Antibody substitutions against an MSMEG_0570 family protein

The target is a bacterial MSMEG_0570 family protein: MPDVLFDVRWPDGSTQSFYSPSLIVKDYFEAGAQYSLDDFLARTRECMTIADERVRAKYGIGCSESAMTLAGVEYGVRRFTARADAGEPDPGAGKVTVERFRSWGAPPA

The starting antibody Fv is: VH: QVQLVQSGAEVKKPGSSVKVSCKASGYTFTHSYSSWVRQAPGQGLEYLGYISFYILMANYNEKFKGRVTITADKSTSTAYMELSSLRSEDTAVYYCARSIIPDRASRLFDVWGQGTMVTVSS VL: DVVMTQSPLSLPVTLGQPASISCRSSQSLLTSNGTNRLNWFQQRPGQSPRRLIYKASTRDSGVPDRFSGSGSGTDFTLKISRVEAEDVGVYYCMQDLSTPYTFGQGTKLEIK

Here is the predicted structure of the unmutated complex.
């Protein structure tokens, strides 16, 4: 199945790359767009659920990569939510930027 | 063919809560969003947030976070928006609208409910 | 949040004449895929909004071809080539590049 990486910038400016085992992630996010923490999580959960269903339909078992990506996003969202709740400065205004999509194995920008 | 039918007008006192329903009928896709927008009398449109009917996870405009709660019931194809700690400034028509997922620009806000007037007065 | 600014806010127009509404965003709405995440809505008196234009220039199904959208990046225009009586209402631009989605203030079109 075709796959892709999506590179994000967290509200503090730090970057992280996530793996999607399906191109469905390109239907949920637009490169250059900004999402609130809750919106980013909701979209990621939905598209990783669909990706897992596609893997189950083809191979009869779930996709651990979809679960790992969702767990990574959940951790990041919890981390930045906790910082906001503690009153820490938020220069990114609680937004996550989806910067780009890359082919698997392509070097980061 | 696809319709969104909202609950009736409400008159509320400051400090109370209101819950507006939005029932979808016709064809309903499992990957659709119920989005919510309000319009104060004589004013423009303001986005509140959405819920996915698929995973039942909501997202809110940060301006309303903590006061707005959006929920949905898959079995009745109905979404709900609850606004708490009402103020006179919350007097508005509240609309639900549908977006089809994935977010392919051609299907965002493509069907709107008739609106629900919420009046907040002493 | 992306700020959307419309002008004019009030637009009296003679029947049969053209109308033009401007919308400016505080950030570029042009994606890396070359699309502009800008929508136009019409709200007739007493009605819910209706989408007219998406991706800056694509008409929705059933929208008359006298409506056209143009622009890119931060500056966008909705044009009505020949205003008809049923065009009375308020027009809103909206960006859907970044959440929360945000609307312009609205432009009230009236027949003078």

All structures and effects on binding here are computed rather than measured, so they may be mistaken.

What happens with H:Pro102→Arg, H:Arg104→Tyr and L:Thr99→Val together? (H: and L: mark the antibody's heavy and light chains, each numbered sequentially; target residues have no prefix.) The mutant is predicted to diminish binding. In the starting design, the two CDR-H3 residues meet Asp27, while L:Thr99 in CDR-L3 hydrogen-bonds to Ser36 and Asp39. Valine lacks threonine's hydroxyl, a plausible cost, but the mutant has no reliable modelled structure and any of the substitutions could be responsible. The start remains the parent sequence, which changes only when a mutant improves on it.

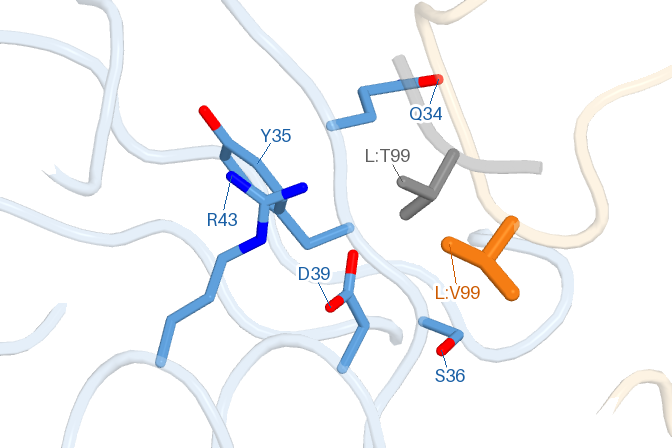
L:Thr99→Val, with the old side chain in gray, the new one in orange, and target residues including Gln34, Ser36 and Asp39 in blue. In every panel, a dashed line is a polar contact in that particular model; only those that persist from model to model count as bonds in the text.

How does H:Ser52→Arg fare alongside H:Ile101→Leu? The pair is predicted to destabilize the complex. H:Ser52 in CDR-H2 hydrogen-bonds to Glu46, and H:Ile101 in CDR-H3 rests against Tyr28. A much longer side chain or a shifted branch could spoil either fit, though the new contacts are uncertain.

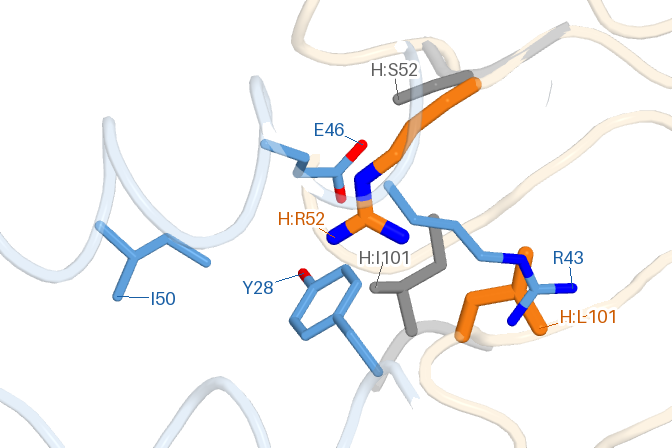
H:Ser52→Arg and H:Ile101→Leu, overlaid on the parent's pose near Tyr28 and Glu46.

What about H:Tyr54→Leu with L:Ser32→Phe? Predicted binding diminishes. H:Tyr54 lies along a target helix at Glu46 and Thr49 and hydrogen-bonds to Glu53, which a leucine side chain cannot do. L:Ser32 in CDR-L1 only grazes Ala31, and phenylalanine adds considerable bulk there. With no dependable placement for the mutant, neither explanation can be singled out.

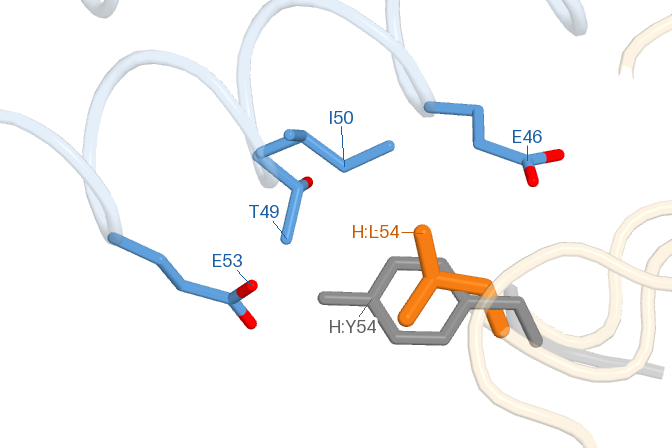
H:Tyr54→Leu beside Glu46, Thr49, Ile50 and Glu53.

What does H:Ile55→Ala do? It is predicted to destabilize the complex. This CDR-H2 isoleucine leans on Arg45 and Glu46, whose charged tips sit on nonpolar stems. How the mutant docks is unclear, but alanine is probably too short to cover that surface.

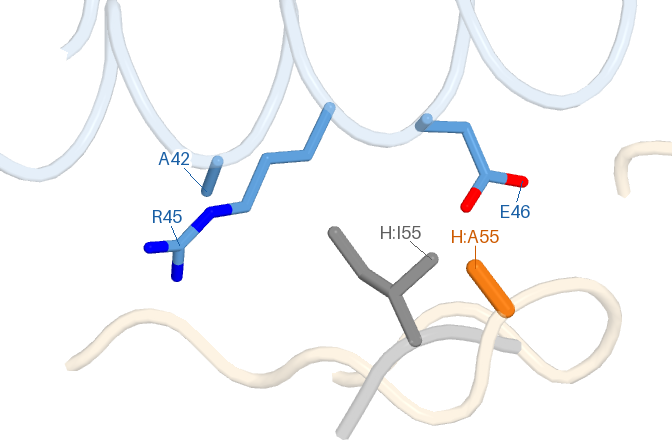
H:Ile55→Ala near Ala42, Arg45 and Glu46.

How does the complex respond to L:Leu97→Phe? The substitution is predicted to stabilize it and enters the parent sequence. Leucine at this CDR-L3 position touches only Ala33. Phenylalanine spreads over Gly32, Ala33 and Gln34, and its backbone hydrogen-bonds to that of Gln34, while H:Ile101 gains contact with Asp27. The broad ring seems to seat the loop more fully against the target's strand.

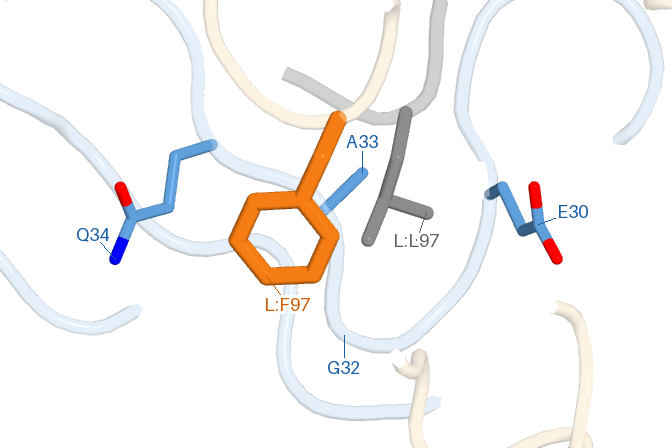
L:Leu97→Phe alongside Gly32, Ala33 and Gln34.

What is the effect of H:Arg104→Tyr alone? It is predicted to diminish binding. Arginine forms a salt bridge with Asp27, which neutral tyrosine cannot replace. The mutant's geometry is unresolved, so the cost could come from accommodating a rigid ring as well as from losing the charge.

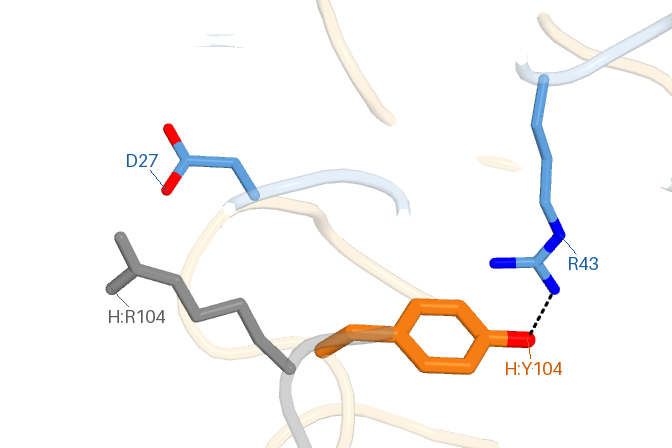
H:Arg104→Tyr with Asp27 and Arg43.

And H:Asp103→Tyr combined with L:Ser98→Gly? This mutant is predicted to destabilize the complex severely. In the parent, H:Asp103 in CDR-H3 touches Tyr28 and Phe29 and hydrogen-bonds to Tyr35 and the Glu30 backbone, although it sits near Glu30's negative charge. L:Ser98 hydrogen-bonds to Gln34. Glycine removes that hydroxyl and may loosen CDR-L3, but no trustworthy structure shows which substitution matters more.

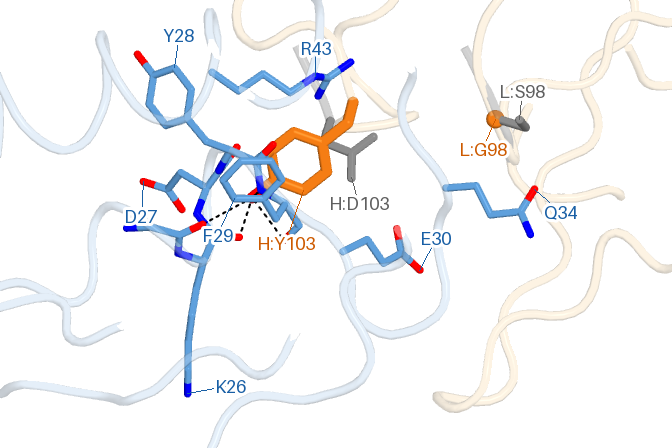
H:Asp103→Tyr and L:Ser98→Gly among target residues including Tyr28, Phe29, Glu30 and Gln34.

What follows from H:Pro102→Leu? Binding is predicted to diminish sharply. In the current parent, this proline sits against Arg43. Its ring restricts the backbone and may hold CDR-H3 in a useful shape. That remains an inference, since the leucine mutant cannot be positioned with confidence.

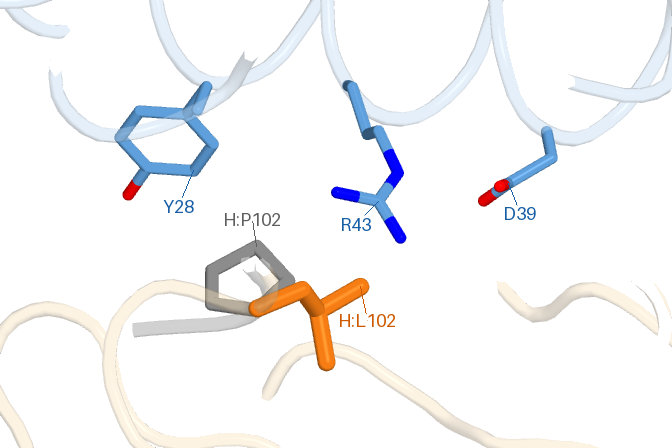
H:Pro102→Leu near Tyr28, Asp39 and Arg43.

How does L:Asn33→His play out? It is predicted to destabilize the complex greatly. This CDR-L1 asparagine merely brushes Glu30 and Ala31, and the histidine's position is uncertain, so the contacts do not explain an effect this large.

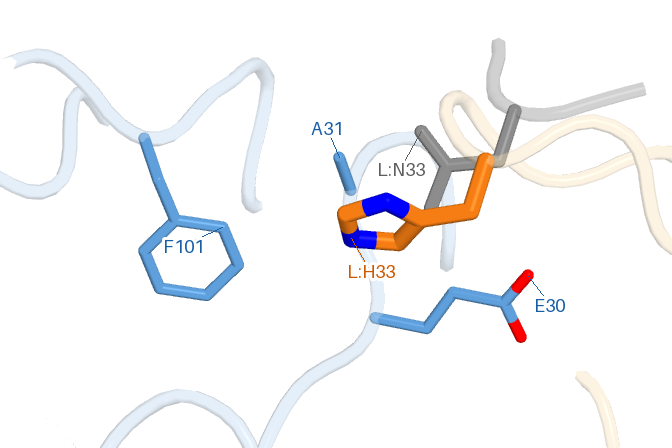
L:Asn33→His, superimposed on the parent's pose beside Glu30, Ala31 and Phe101 of the target.

What do H:Met57→Thr and H:Arg104→Thr do together? They are predicted to boost binding, and both carry forward. In CDR-H2, methionine's contact with Arg45 gives way to threonine's contact with Ala42, one helical turn away. H:Thr104 gives up the Asp27 salt bridge and finds no lasting partner. That bridge is therefore dispensable in this combination, although the contacts do not reveal which substitution brings the gain.

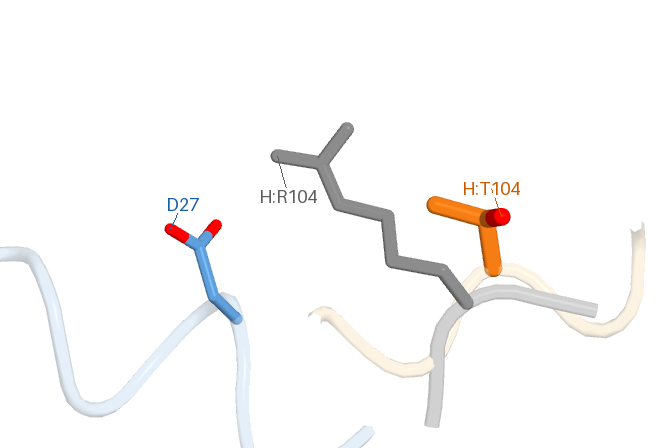
H:Arg104→Thr next to Asp27.

What about pairing H:Ile101→Val with L:Ser32→Tyr? A large loss of binding is predicted. H:Ile101 presses against Asp27 and Tyr28, while L:Ser32 now hydrogen-bonds to the Ala31 backbone through both its own backbone and its side chain. Valine may fall short and tyrosine may crowd the target loop, but the mutant yields no clear arrangement to test either idea.

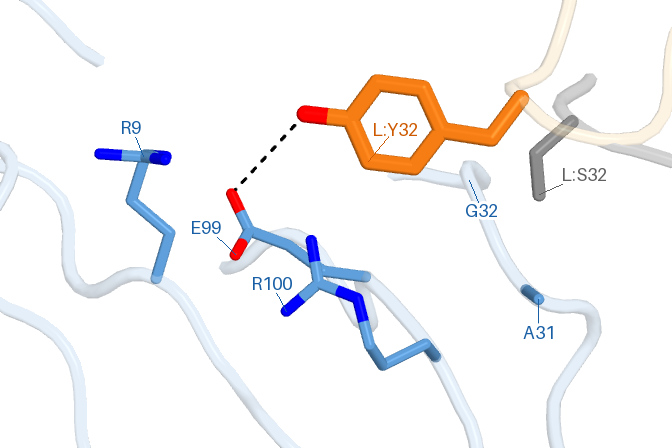
L:Ser32→Tyr near target residues including Ala31, Gly32 and Glu99.

Where does H:Asp103→Phe lead? It is predicted to stabilize the complex greatly, and this mutant becomes the parent sequence. The aspartate by now makes only glancing contact with Asp27. Phenylalanine settles against Tyr28 and Arg43 and forms a backbone hydrogen bond with Asp27. Elsewhere, H:Thr104 reaches Glu30 and L:Thr99 reaches Tyr35, while some packing at Asp38 and Asp39 and a bond from L:Thr35 to Glu30 are lost.

An aromatic ring suits the flat faces of tyrosine and arginine, and shedding a negative charge near acidic residues may also help. The earlier tyrosine here came with L:Ser98→Gly in a different parent, so its poor result could reflect that partner, that background or its extra hydroxyl.

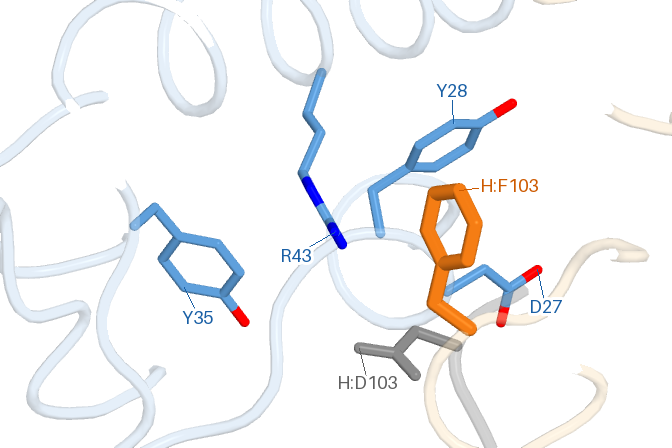
H:Asp103→Phe with Asp27, Tyr28, Tyr35 and Arg43.

What does L:Arg37→Tyr change? The mutant is predicted to diminish binding. Tyrosine still touches Glu30, but offers a hydrogen bond where arginine makes a salt bridge. Its CDR-L1 neighbors shift too: L:Thr31 leaves Glu30 for Gly32, and L:Ser32 loses its backbone bond with Ala31. A new bond from the H:Thr104 backbone to Glu30 apparently does not compensate, suggesting that this glutamate prefers a positive partner.

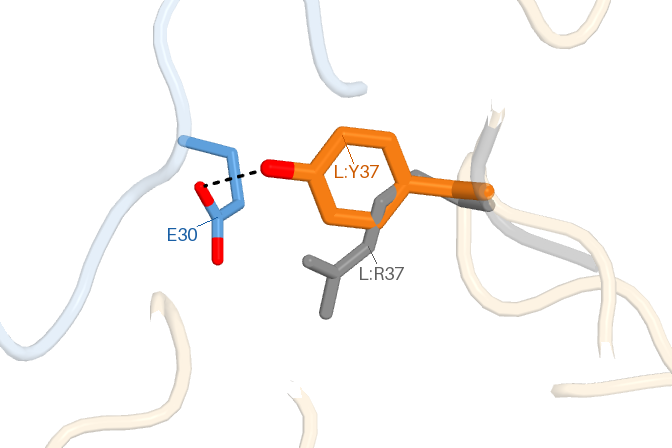
L:Arg37→Tyr beside Glu30.

How does H:Tyr50→Glu compare? Predicted binding is essentially unchanged, so the parent sequence keeps tyrosine. A hydrogen bond from this CDR-H2 position to Asp39 is replaced by two negative charges close together. Meanwhile, H:Asn59 trades a hydrogen bond for packing against Asp38 and Ala42, the H:Tyr60 backbone bonds to Asp38, and H:Glu62 no longer sits near that aspartate. These adjustments may offset the repulsion.

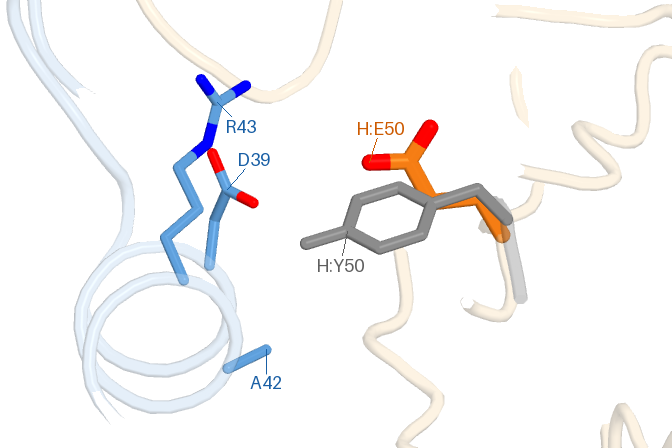
H:Tyr50→Glu near Asp39, Ala42 and Arg43.

What does H:Ser52→Arg do by itself? It is predicted to destabilize the complex severely. Arginine might seem a natural partner for Glu46, but little serine already reaches that residue with a hydrogen bond. No convincing bound structure emerges for the mutant, and a lack of room would fit both mutants carrying this substitution.

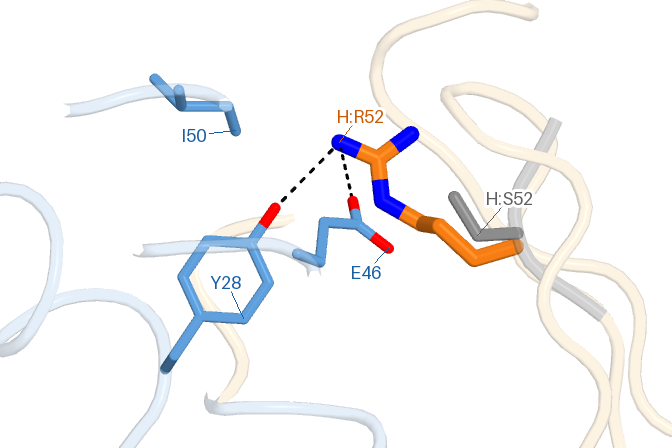
H:Ser52→Arg with Tyr28, Glu46 and Ile50.

And L:Tyr101→Lys? Predicted binding falls steeply. The CDR-L3 tyrosine hydrogen-bonds to Arg43, whereas lysine puts a positive charge beside that arginine. L:Thr99 also loses its backbone pairing with Ser36, so repulsion may unsettle the neighboring part of the loop.

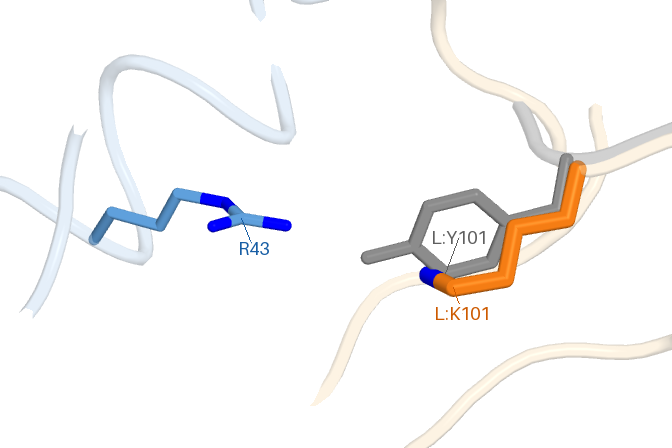
L:Tyr101→Lys next to Arg43.

What comes of combining H:Tyr33→Leu, L:Ser32→Thr and L:Thr35→Asn? The set is predicted to boost binding and is kept. L:Thr35 scarcely reaches Glu30, but asparagine both rests against it and hydrogen-bonds to it. L:Thr32 preserves serine's packing and backbone bond with Ala31. In CDR-H1, H:Leu33 gives up tyrosine's bond to Glu46 and makes no consistent contact. The added grip on Glu30 is a plausible contributor, but none of these substitutions is tested alone.

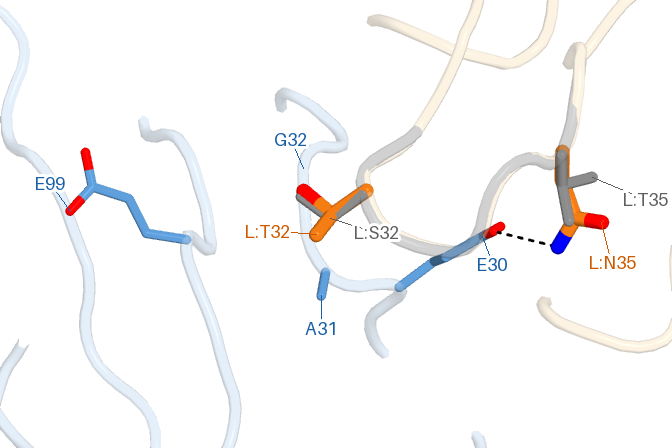
L:Ser32→Thr and L:Thr35→Asn near Glu30, Ala31 and Gly32.

That mutant is the best of the series and is predicted to bind far better than the start: VH: QVQLVQSGAEVKKPGSSVKVSCKASGYTFTHSLSSWVRQAPGQGLEYLGYISFYILTANYNEKFKGRVTITADKSTSTAYMELSSLRSEDTAVYYCARSIIPFTASRLFDVWGQGTMVTVSS VL: DVVMTQSPLSLPVTLGQPASISCRSSQSLLTTNGNNRLNWFQQRPGQSPRRLIYKASTRDSGVPDRFSGSGSGTDFTLKISRVEAEDVGVYYCMQDFSTPYTFGQGTKLEIK

It carries H:Tyr33→Leu, H:Met57→Thr, H:Asp103→Phe, H:Arg104→Thr, L:Ser32→Thr, L:Thr35→Asn and L:Leu97→Phe, and its interface is modelled with confidence.

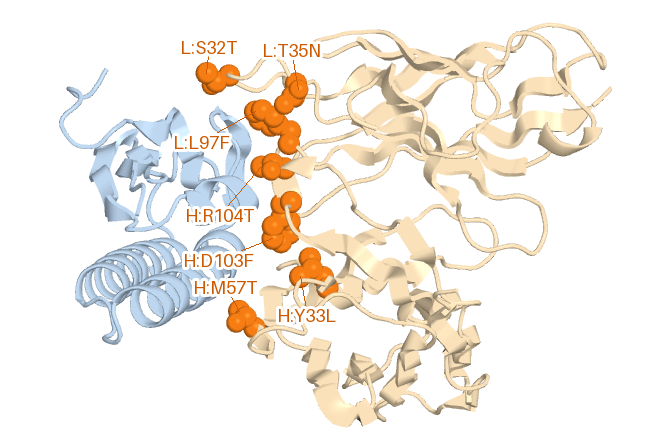
The final complex, with the target in pale blue, the antibody in pale orange and side chains that differ from the start as orange spheres.

So what does this target want from a binder? The predictions most clearly favor phenylalanine at two sites: H:Phe103 against Tyr28 and Arg43, and L:Phe97 along the strand from Gly32 to Gln34. Both combine broad packing with a backbone hydrogen bond, and L:Ser98 and L:Thr99 extend the bonding along that strand. Around Glu30, the favored arrangement is the positive L:Arg37 supported by polar L:Thr31 and L:Asn35, with a small residue such as L:Thr32 against Ala31.

On the helical surface, the predictions favor compact H:Ser52 at Glu46, substantial packing from H:Ile55 and probably H:Tyr54, a proline retained at H:Pro102, and the neutral hydrogen bond from L:Tyr101 to Arg43. They tolerate glutamate in place of H:Tyr50 and, in one combination, loss of the Asp27 salt bridge. They argue against replacing H:Ser52 with arginine, trimming H:Ile55, putting histidine in place of L:Asn33, removing the positive partner of Glu30 or setting a lysine against Arg43.